Client: The target is a solute-binding protein family 3/N-terminal domain-containing protein from Arthrobacter, possibly just one domain of it: MRVYGEIVNGSQKTLILALAMLLLLSACGGNYPADPYGTLQRATGGSLRVGVAQNEPFTSVVGSRPSGLEVDLIREYAERIGAEVQWETDGEDDLMEELSHGELDVVIGGITEHTPWKTEVGLTNPYATTTNAGGEQEKHVLAIRKGENAFLMDLERFLEGKELPI

The starting design is an 84-residue minibinder: GEWFEEQLPDGTIYRARPRRIKDDDGDPNVEFEVELPSGDTFKVIVPAPSNPGGLIQVFAPEKNKKVARKIARQLRDILEALAQ

Co-folded model of the target and the binder:
Amino acid sequence: MRVYGEIVNGSQKTLILALAMLLLLSACGGNYPADPYGTLQRATGGSLRVGVAQNEPFTSVVGSRPSGLEVDLIREYAERIGAEVQWETDGEDDLMEELSHGELDVVIGGITEHTPWKTEVGLTNPYATTTNAGGEQEKHVLAIRKGENAFLMDLERFLEGKELPI
Amino acid sequence: GEWFEEQLPDGTIYRARPRRIKDDDGDPNVEFEVELPSGDTFKVIVPAPSNPGGLIQVFAPEKNKKVARKIARQLRDILEALAQ
Repeated sequence: MRVYGEIVNGSQKTLILALAMLLLLSACGGNYPADPYGTLQRATGGSLRVGVAQNEPFTSVVGSRPSGLEVDLIREYAERIGAEVQWETDGEDDLMEELSHGELDVVIGGITEHTPWKTEVGLTNPYATTTNAGGEQEKHVLAIRKGENAFLMDLERFLEGKELPI
Repeated sequence: GEWFEEQLPDGTIYRARPRRIKDDDGDPNVEFEVELPSGDTFKVIVPAPSNPGGLIQVFAPEKNKKVARKIARQLRDILEALAQ
């Protein structure tokens, strides 16, 4: 009982509480970087909002259903996370503005690492390389809302080892 | 179809008139003719609930594109709710 007295118990309880607090802080750190807007959590088992810019063979919006190499990648990713994809199309600049304002989760359309939008949006690491008509290598990325780092990492993990059939 | 009135979450009121359409591949969509309080009009195409992989398409002047897209998203959600 005196071991739990105010002198001894207080000292042991203080040490135990300090250790518990340290463990709680470590556990609260989580395994993922923060998503300030919660994109990964919301999309997992929910809806993934995707803007599609026309750019064959990566994307085609000629019909009422999107198609193309990057559309297939997004469908596969959405299936992995249990998301329904909500598709929209517009010009790339308008889609990137929507993305930067949080109205979309992903923009696709054959985007390369040299996109003029790289300061306004988040970009995946290049997941594939193609050769353009001029013989130059182009490294392909997907665009997401800037700062959604847990979503970015999950998407990049999925893209690992994917190759475009060119 | 019949005109009906709806409101965006920001309070914007609009009138819309649906028309069932099919695209060249036979996939069902709903075209909405939309009228704003300003008198501006435009069209949006929303996938029918039976076509969940379809695109939202907006046919509006630049000044109306953002509001038209918001309206299209709401109309898709309304159609999905009615289909349950």

Where do they meet?

Consultant: The site includes the target's strand from Val85 to Thr89, its loop from Val61 to Pro66, and an acidic patch of Asp90, Asp94, Glu98 and Glu103. A binder loop and strand lie against the first two, while the binder's helix faces the acids. Every structure and outcome here is computed, with nothing measured in a lab. Each design is compared with the baseline, the best one so far.

Client: What does p.Glu80Asp do? This binder helix residue sits near a like charge, the target's Glu84.

Consultant: The modelled interaction is essentially unchanged, so the baseline stays. Asp80 holds no steady target contact, and drawing the charge back seems to gain nothing.

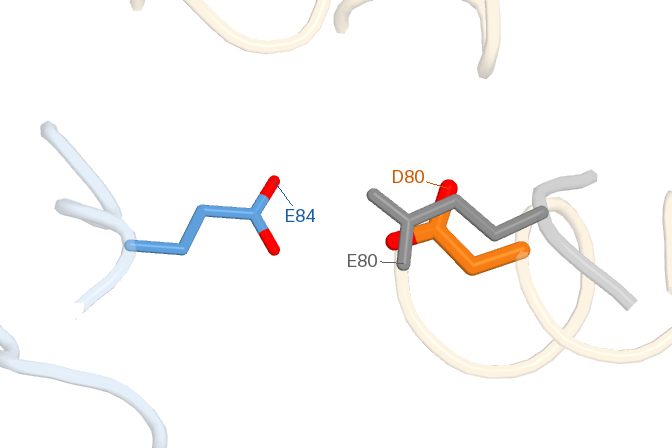
The p.Glu80Asp mutation near target Glu84, with the old side chain gray, the new one orange and target residues blue. Each close-up shows one of several predicted models, with close polar atoms joined by dashes; the text counts only contacts that most of the models share.

Client: And p.Lys66Gln? Also in the binder's helix, Lys66 only grazes the target's Glu98 and His101.

Consultant: It makes no real difference to the modelled interaction. Gln66 just brushes the target's Glu97 and Glu98, so the lysine's charge probably contributes little from that distance.

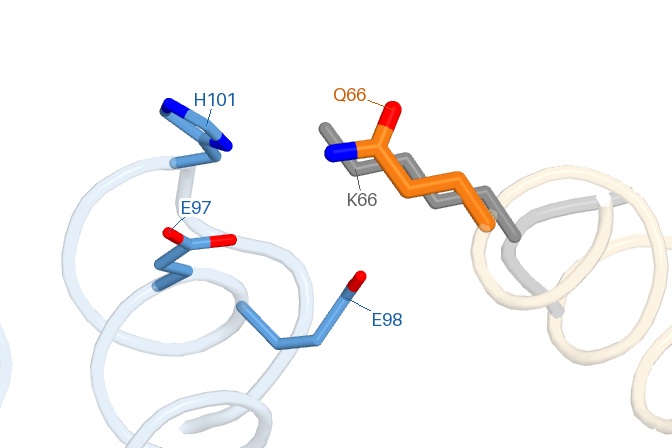
The p.Lys66Gln mutation with target Glu97, Glu98 and His101.

Client: In the binder's loop, Pro52 lightly touches the target's Glu84 and Val85. What about p.Pro52Ala?

Consultant: The modelled interaction holds level. The backbone of Ala52 hydrogen-bonds to the target's Arg65, but that brings no evident gain, and the proline stays.

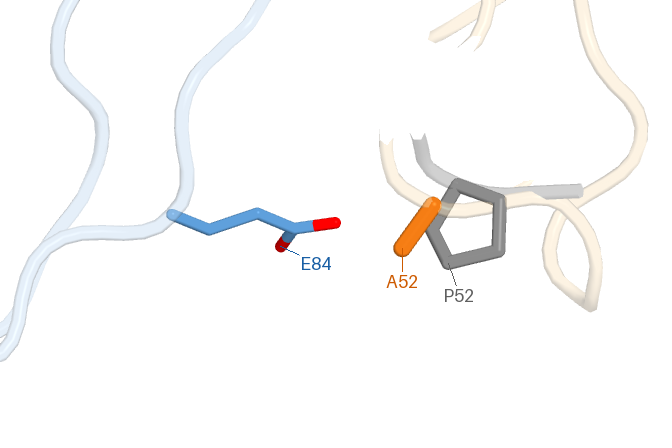
The p.Pro52Ala mutation with target Glu84.

Client: Arg73, in the binder's helix, forms salt bridges with the target's Glu88, Glu98 and Glu103. How does p.Arg73Lys fare?

Consultant: The modelled interaction gets weaker, so arginine is kept. Lys73 still pairs with the target's Glu88 and Glu98 but loses the bridge to Glu103. Arginine's longer reach and broad guanidinium group probably serve a spread of acids better than lysine's compact amine.

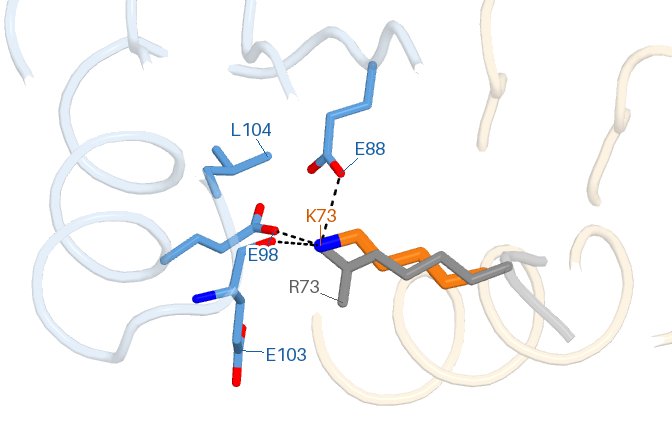
The p.Arg73Lys mutation with target Glu88, Glu98, Glu103 and Leu104.

Client: What if p.Glu80Tyr replaces that binder glutamate near the target's Glu84 with an aromatic ring?

Consultant: No appreciable shift in the modelled interaction follows. Tyr80 finds no lasting partner, and binder Arg69 loses its salt bridge to the target's Glu88. With aspartate and tyrosine both tolerated, position 80 looks peripheral, and it stays glutamate.

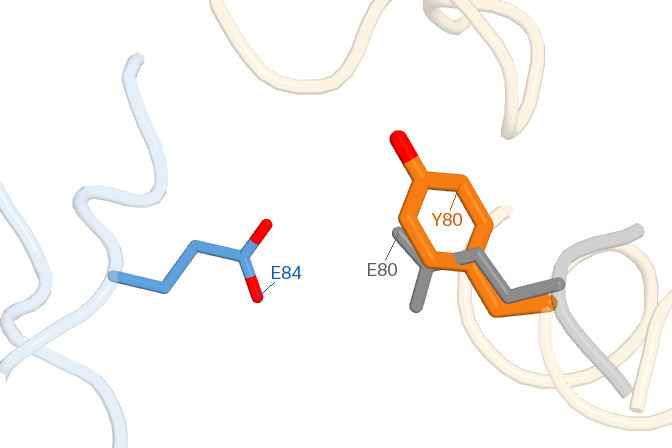
The p.Glu80Tyr mutation with target Glu84.

Client: Gln57, on the binder's strand, makes only glancing contact with the target's Ser64 and Thr89. What happens with p.Gln57Arg?

Consultant: The modelled interaction gets much stronger, and this becomes the baseline. Arg57 hydrogen-bonds to the backbone of the target's Val61 and Gly63 and rests against Thr89. Its length likely lets it deliver hydrogen-bond donors to loop carbonyls that glutamine leaves unused. The gain comes even though binder Arg69 gives up its bridge to the target's Glu88 and its packing against Asp90.

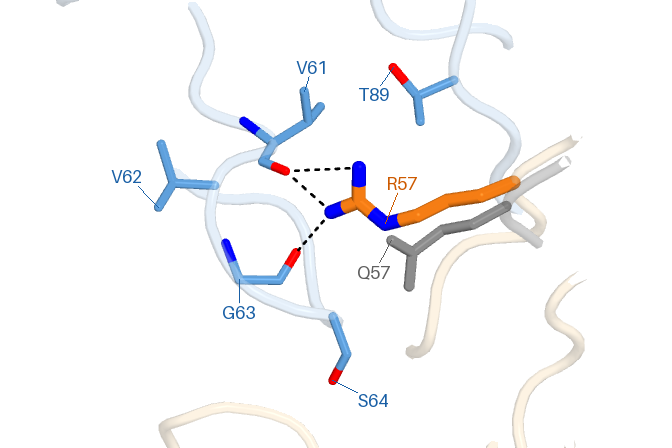
The p.Gln57Arg mutation with target Val61, Val62, Gly63, Ser64 and Thr89.

Client: How about p.Leu55Met? In the binder's loop, Leu55 nestles against the target's Val61, Ser64, Pro66, Trp87, Glu88 and Thr89, and shares a backbone hydrogen bond with Ser64.

Consultant: Here the modelled interaction gets stronger, so Met55 joins Arg57 in the baseline. It keeps the backbone bond and most of the packing, trading the target's Glu88 for Arg65. Binder Asp27 also gains a hydrogen bond to the target's Ser64, and binder Arg73 settles against Glu88. A flexible, unbranched hydrophobic chain may fit better between the target's loop and strand.

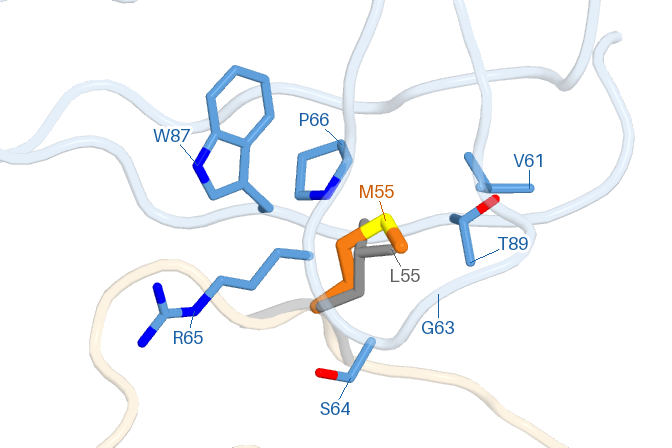
The p.Leu55Met mutation with target Val61, Gly63, Ser64, Arg65, Pro66, Trp87 and Thr89.

Client: Binder Arg76 leans from the helix onto the target's Gln86. What comes of p.Arg76Glu?

Consultant: The modelled interaction gets much weaker, and the baseline stands. The binder can no longer be placed reliably, so there are no new contacts to trust. Repulsion between Glu76 and target acids such as Glu88 is a plausible cause.

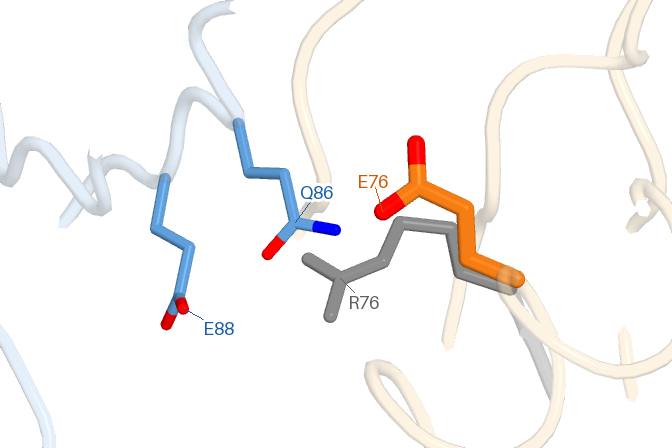
The p.Arg76Glu mutation with target Gln86 and Glu88.

Client: And p.Met55Glu? The binder's methionine is surrounded by the target's Val61, Ser64, Arg65, Pro66, Trp87 and Thr89.

Consultant: A far weaker modelled interaction results, so methionine remains. Again the binder's placement is uncertain. Leucine and methionine both suit this largely nonpolar niche, whereas a carboxylate would probably have to shed water with little in return.

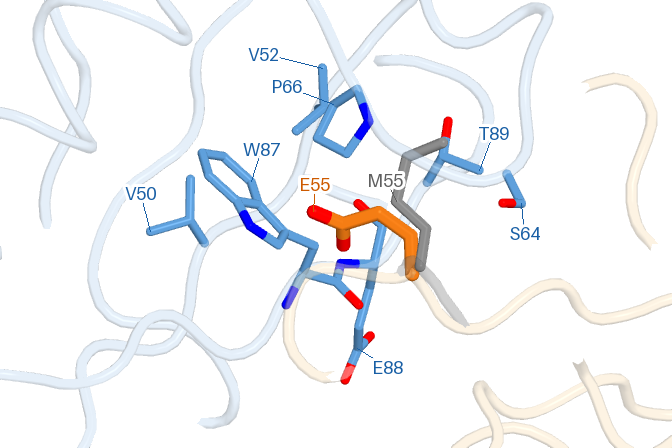
The p.Met55Glu variant laid onto the earlier design's pose, with target Val50, Val52, Ser64, Pro66, Trp87, Glu88 and Thr89.

Client: Glu62 in the binder's helix lies close to another acid, the target's Asp94. What does p.Glu62Asp change?

Consultant: The modelled interaction stays about where it is, and the mutation is not adopted. Asp62 has no persistent target contact, which suggests that the original pairing of like charges costs little.

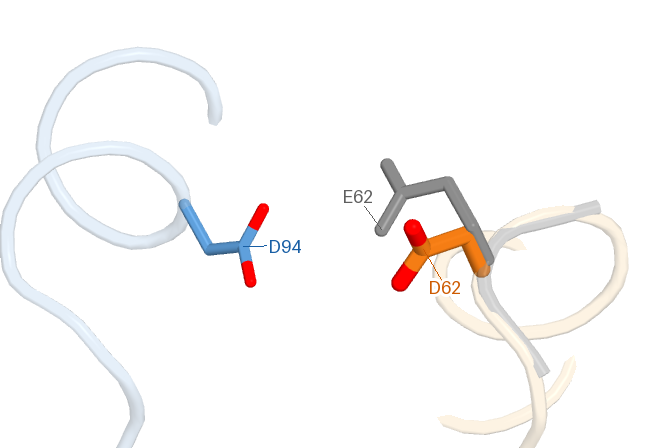
The p.Glu62Asp mutation with target Asp94.

Client: What about p.Gly54Ile? This binder loop glycine skims the target's Ser64, Arg65 and Trp87.

Consultant: It makes the modelled interaction much weaker, and glycine stays. Ile54 presses against the target's Ser64 and Arg65, but binder Asp23 loses its hydrogen bond to the Ser64 backbone, binder Asp27 loses its bond to Ser64, and binder Met55 leaves Arg65. A branched side chain probably disturbs how the two loops fit together.

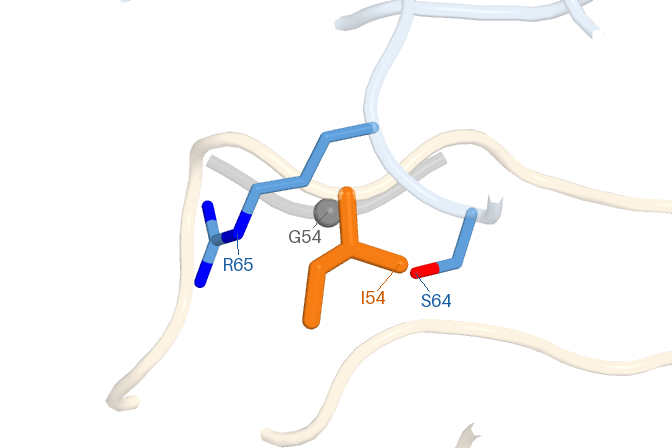
The p.Gly54Ile mutation with target Ser64 and Arg65, the old binder laid onto the new pose.

Client: How does p.Arg73Lys behave on the present baseline? Binder Arg73 now lies against the target's Glu88 as well as bridging to Glu88, Glu98 and Glu103.

Consultant: As before, the modelled interaction gets weaker, and arginine is retained. Lys73 bridges to the target's Glu88 and Glu98 but only hydrogen-bonds to the backbone of Glu103. Binder Arg69 also loses its bridge to the target's Asp90, and binder Glu62 comes near the target's Glu97. The repeat suggests that charge alone is not enough here.

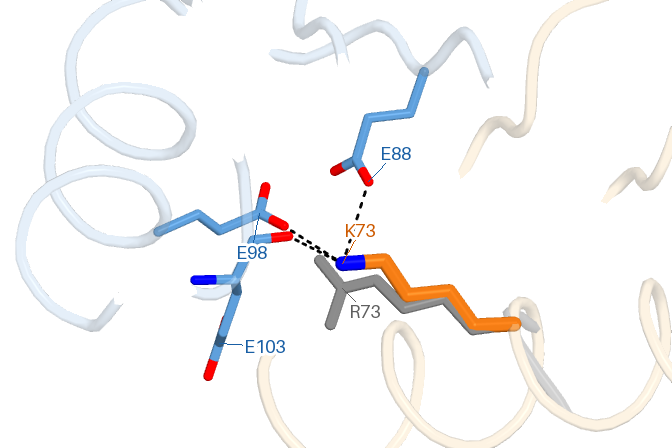
The p.Arg73Lys mutation with target Glu88, Glu98 and Glu103, the old binder laid onto the new pose.

Client: One helical turn away, binder Arg69 forms salt bridges with the target's Asp90 and Glu98 and rests on Glu98. What does p.Arg69His do?

Consultant: It leaves the modelled interaction much the same, and the baseline keeps arginine. His69 hydrogen-bonds to the target's Asp90 and lies against both Asp90 and Glu98. Those contacts appear able to stand in for the salt bridges.

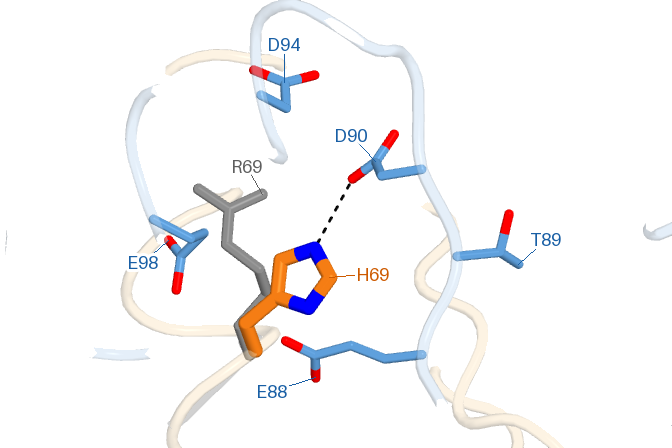
The p.Arg69His mutation with target Glu88, Thr89, Asp90, Asp94 and Glu98.

Client: Asn51 in the binder's loop hydrogen-bonds to the target's Arg65. What is the effect of p.Asn51Glu?

Consultant: The modelled interaction becomes far weaker, so Asn51 stays. Glu51 does form a salt bridge with the target's Arg65, while binder Arg73 loses its packing against the target's Glu88. Those changes do not explain so large a drop, but they show that a new charge pair is no guarantee of a predicted gain.

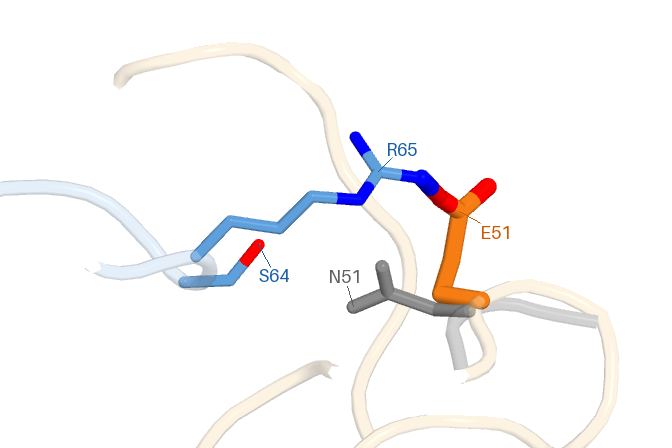
The p.Asn51Glu mutation with target Ser64 and Arg65.

Client: And p.Arg73Leu, at the binder arginine that pairs with the target's Glu88, Glu98 and Glu103?

Consultant: That gives a weaker modelled interaction and is set aside. The binder adopts a different pose, with Leu73 against the target's Met153. Leucine cannot form salt bridges, so the original arrangement probably loses an anchor.

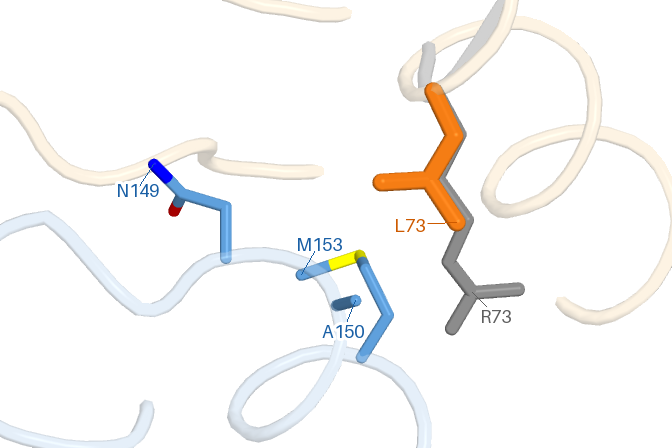
The p.Arg73Leu mutation with target Asn149, Ala150 and Met153, the old binder laid onto the new pose.

Client: Gly53, in the binder's loop, has only faint contact with the target's Ser64, Arg65, Pro66 and Trp87. How does p.Gly53Trp turn out?

Consultant: The modelled interaction gets weaker, and glycine is kept. Trp53 lies against the target's Arg65, but binder Asn51 loses its hydrogen bond to that arginine. The bonds from binder Asp23 to the target's Ser64 backbone and from binder Asp27 to Ser64 go too. The new contact seems to come at the expense of the polar network around it.

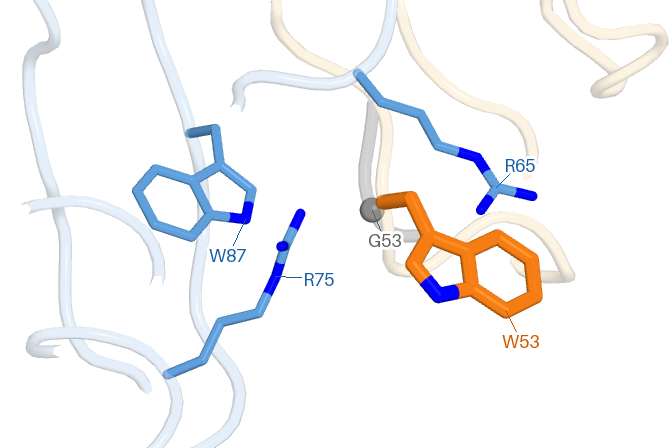
The p.Gly53Trp mutation with target Arg65, Arg75 and Trp87.

Client: What about p.Arg69Lys, where the binder's arginine bridges to the target's Asp90 and Glu98?

Consultant: The modelled interaction gets much weaker, leaving the baseline as it is. Lys69 keeps both bridges and lies against both acids. Farther off, binder Asp23 and Asp27 lose hydrogen bonds to the target's Ser64, and binder Ile56 comes off the target's Glu88. The local contacts do not account for this. Since histidine is tolerated, a flat group may matter more than charge, though that is only an inference.

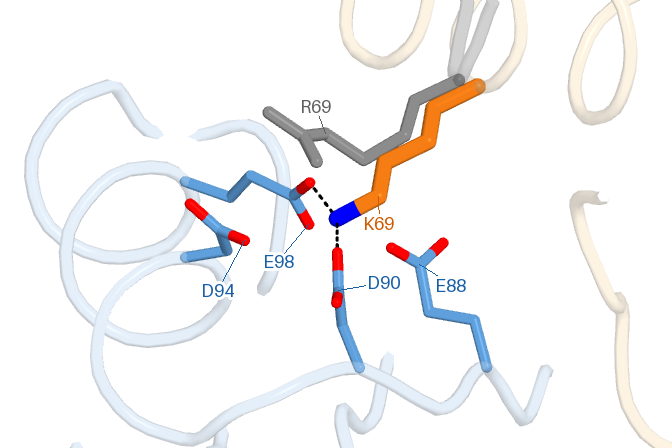
The p.Arg69Lys mutation with target Glu88, Asp90, Asp94 and Glu98.

Client: And p.Gly53Pro, at the binder glycine that grazes the target's Ser64, Arg65, Pro66 and Trp87?

Consultant: With proline, the modelled interaction is much weaker, so glycine stays. Pro53 meets the target's Arg65, but the same Ser64 bonds from binder Asp23 and Asp27 disappear, as does binder Arg73's packing against the target's Glu88. Taken with tryptophan, this suggests the loop needs glycine's small size or backbone freedom.

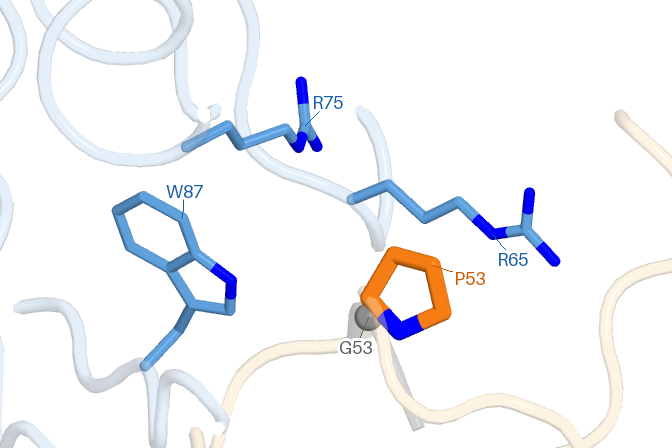
The p.Gly53Pro mutation with target Arg65, Arg75 and Trp87.

Client: Which design is best overall?

Consultant: The one carrying p.Gln57Arg and p.Leu55Met. Its modelled interaction is much stronger than the starting design's, and its interface is predicted with confidence.

Its sequence is: GEWFEEQLPDGTIYRARPRRIKDDDGDPNVEFEVELPSGDTFKVIVPAPSNPGGMIRVFAPEKNKKVARKIARQLRDILEALAQ

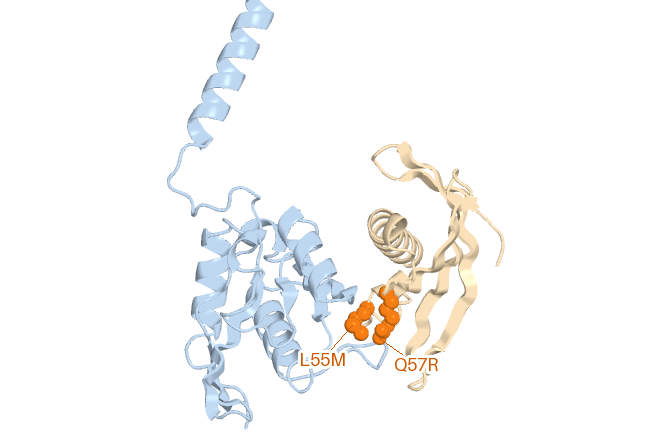
The whole final complex, with the target pale blue, the binder pale orange and the side chains that differ from the start as orange spheres.

Client: So what does this target want from a binder?

Consultant: The predictions favor a close fit to the target's loop and strand. That means binder Arg57 reaching the backbone of the target's Val61 and Gly63, and a flexible hydrophobic residue at binder position 55, methionine over leucine, beside the target's Pro66 and Trp87. Binder Ile56 pairs its backbone with the target's Trp87 and Thr89, while binder Asp23, Asp27 and Asn51 hold the target's Ser64 and Arg65.

Along the binder's helix, they favor arginine at 73 for the target's Glu88, Glu98 and Glu103, arginine or histidine at 69 for its Asp90 and Glu98, and arginine at 76 beside its Gln86. Binder Lys65 bridges to the target's Asp90 and Asp94, though no mutation tests it. Binder positions 52, 62, 66 and 80 tolerate the substitutions tried.

The predictions argue against glutamate at binder positions 51, 55 and 76, lysine at 69 or 73, leucine at 73, and bulky or rigid replacements for the binder's Gly53 and Gly54.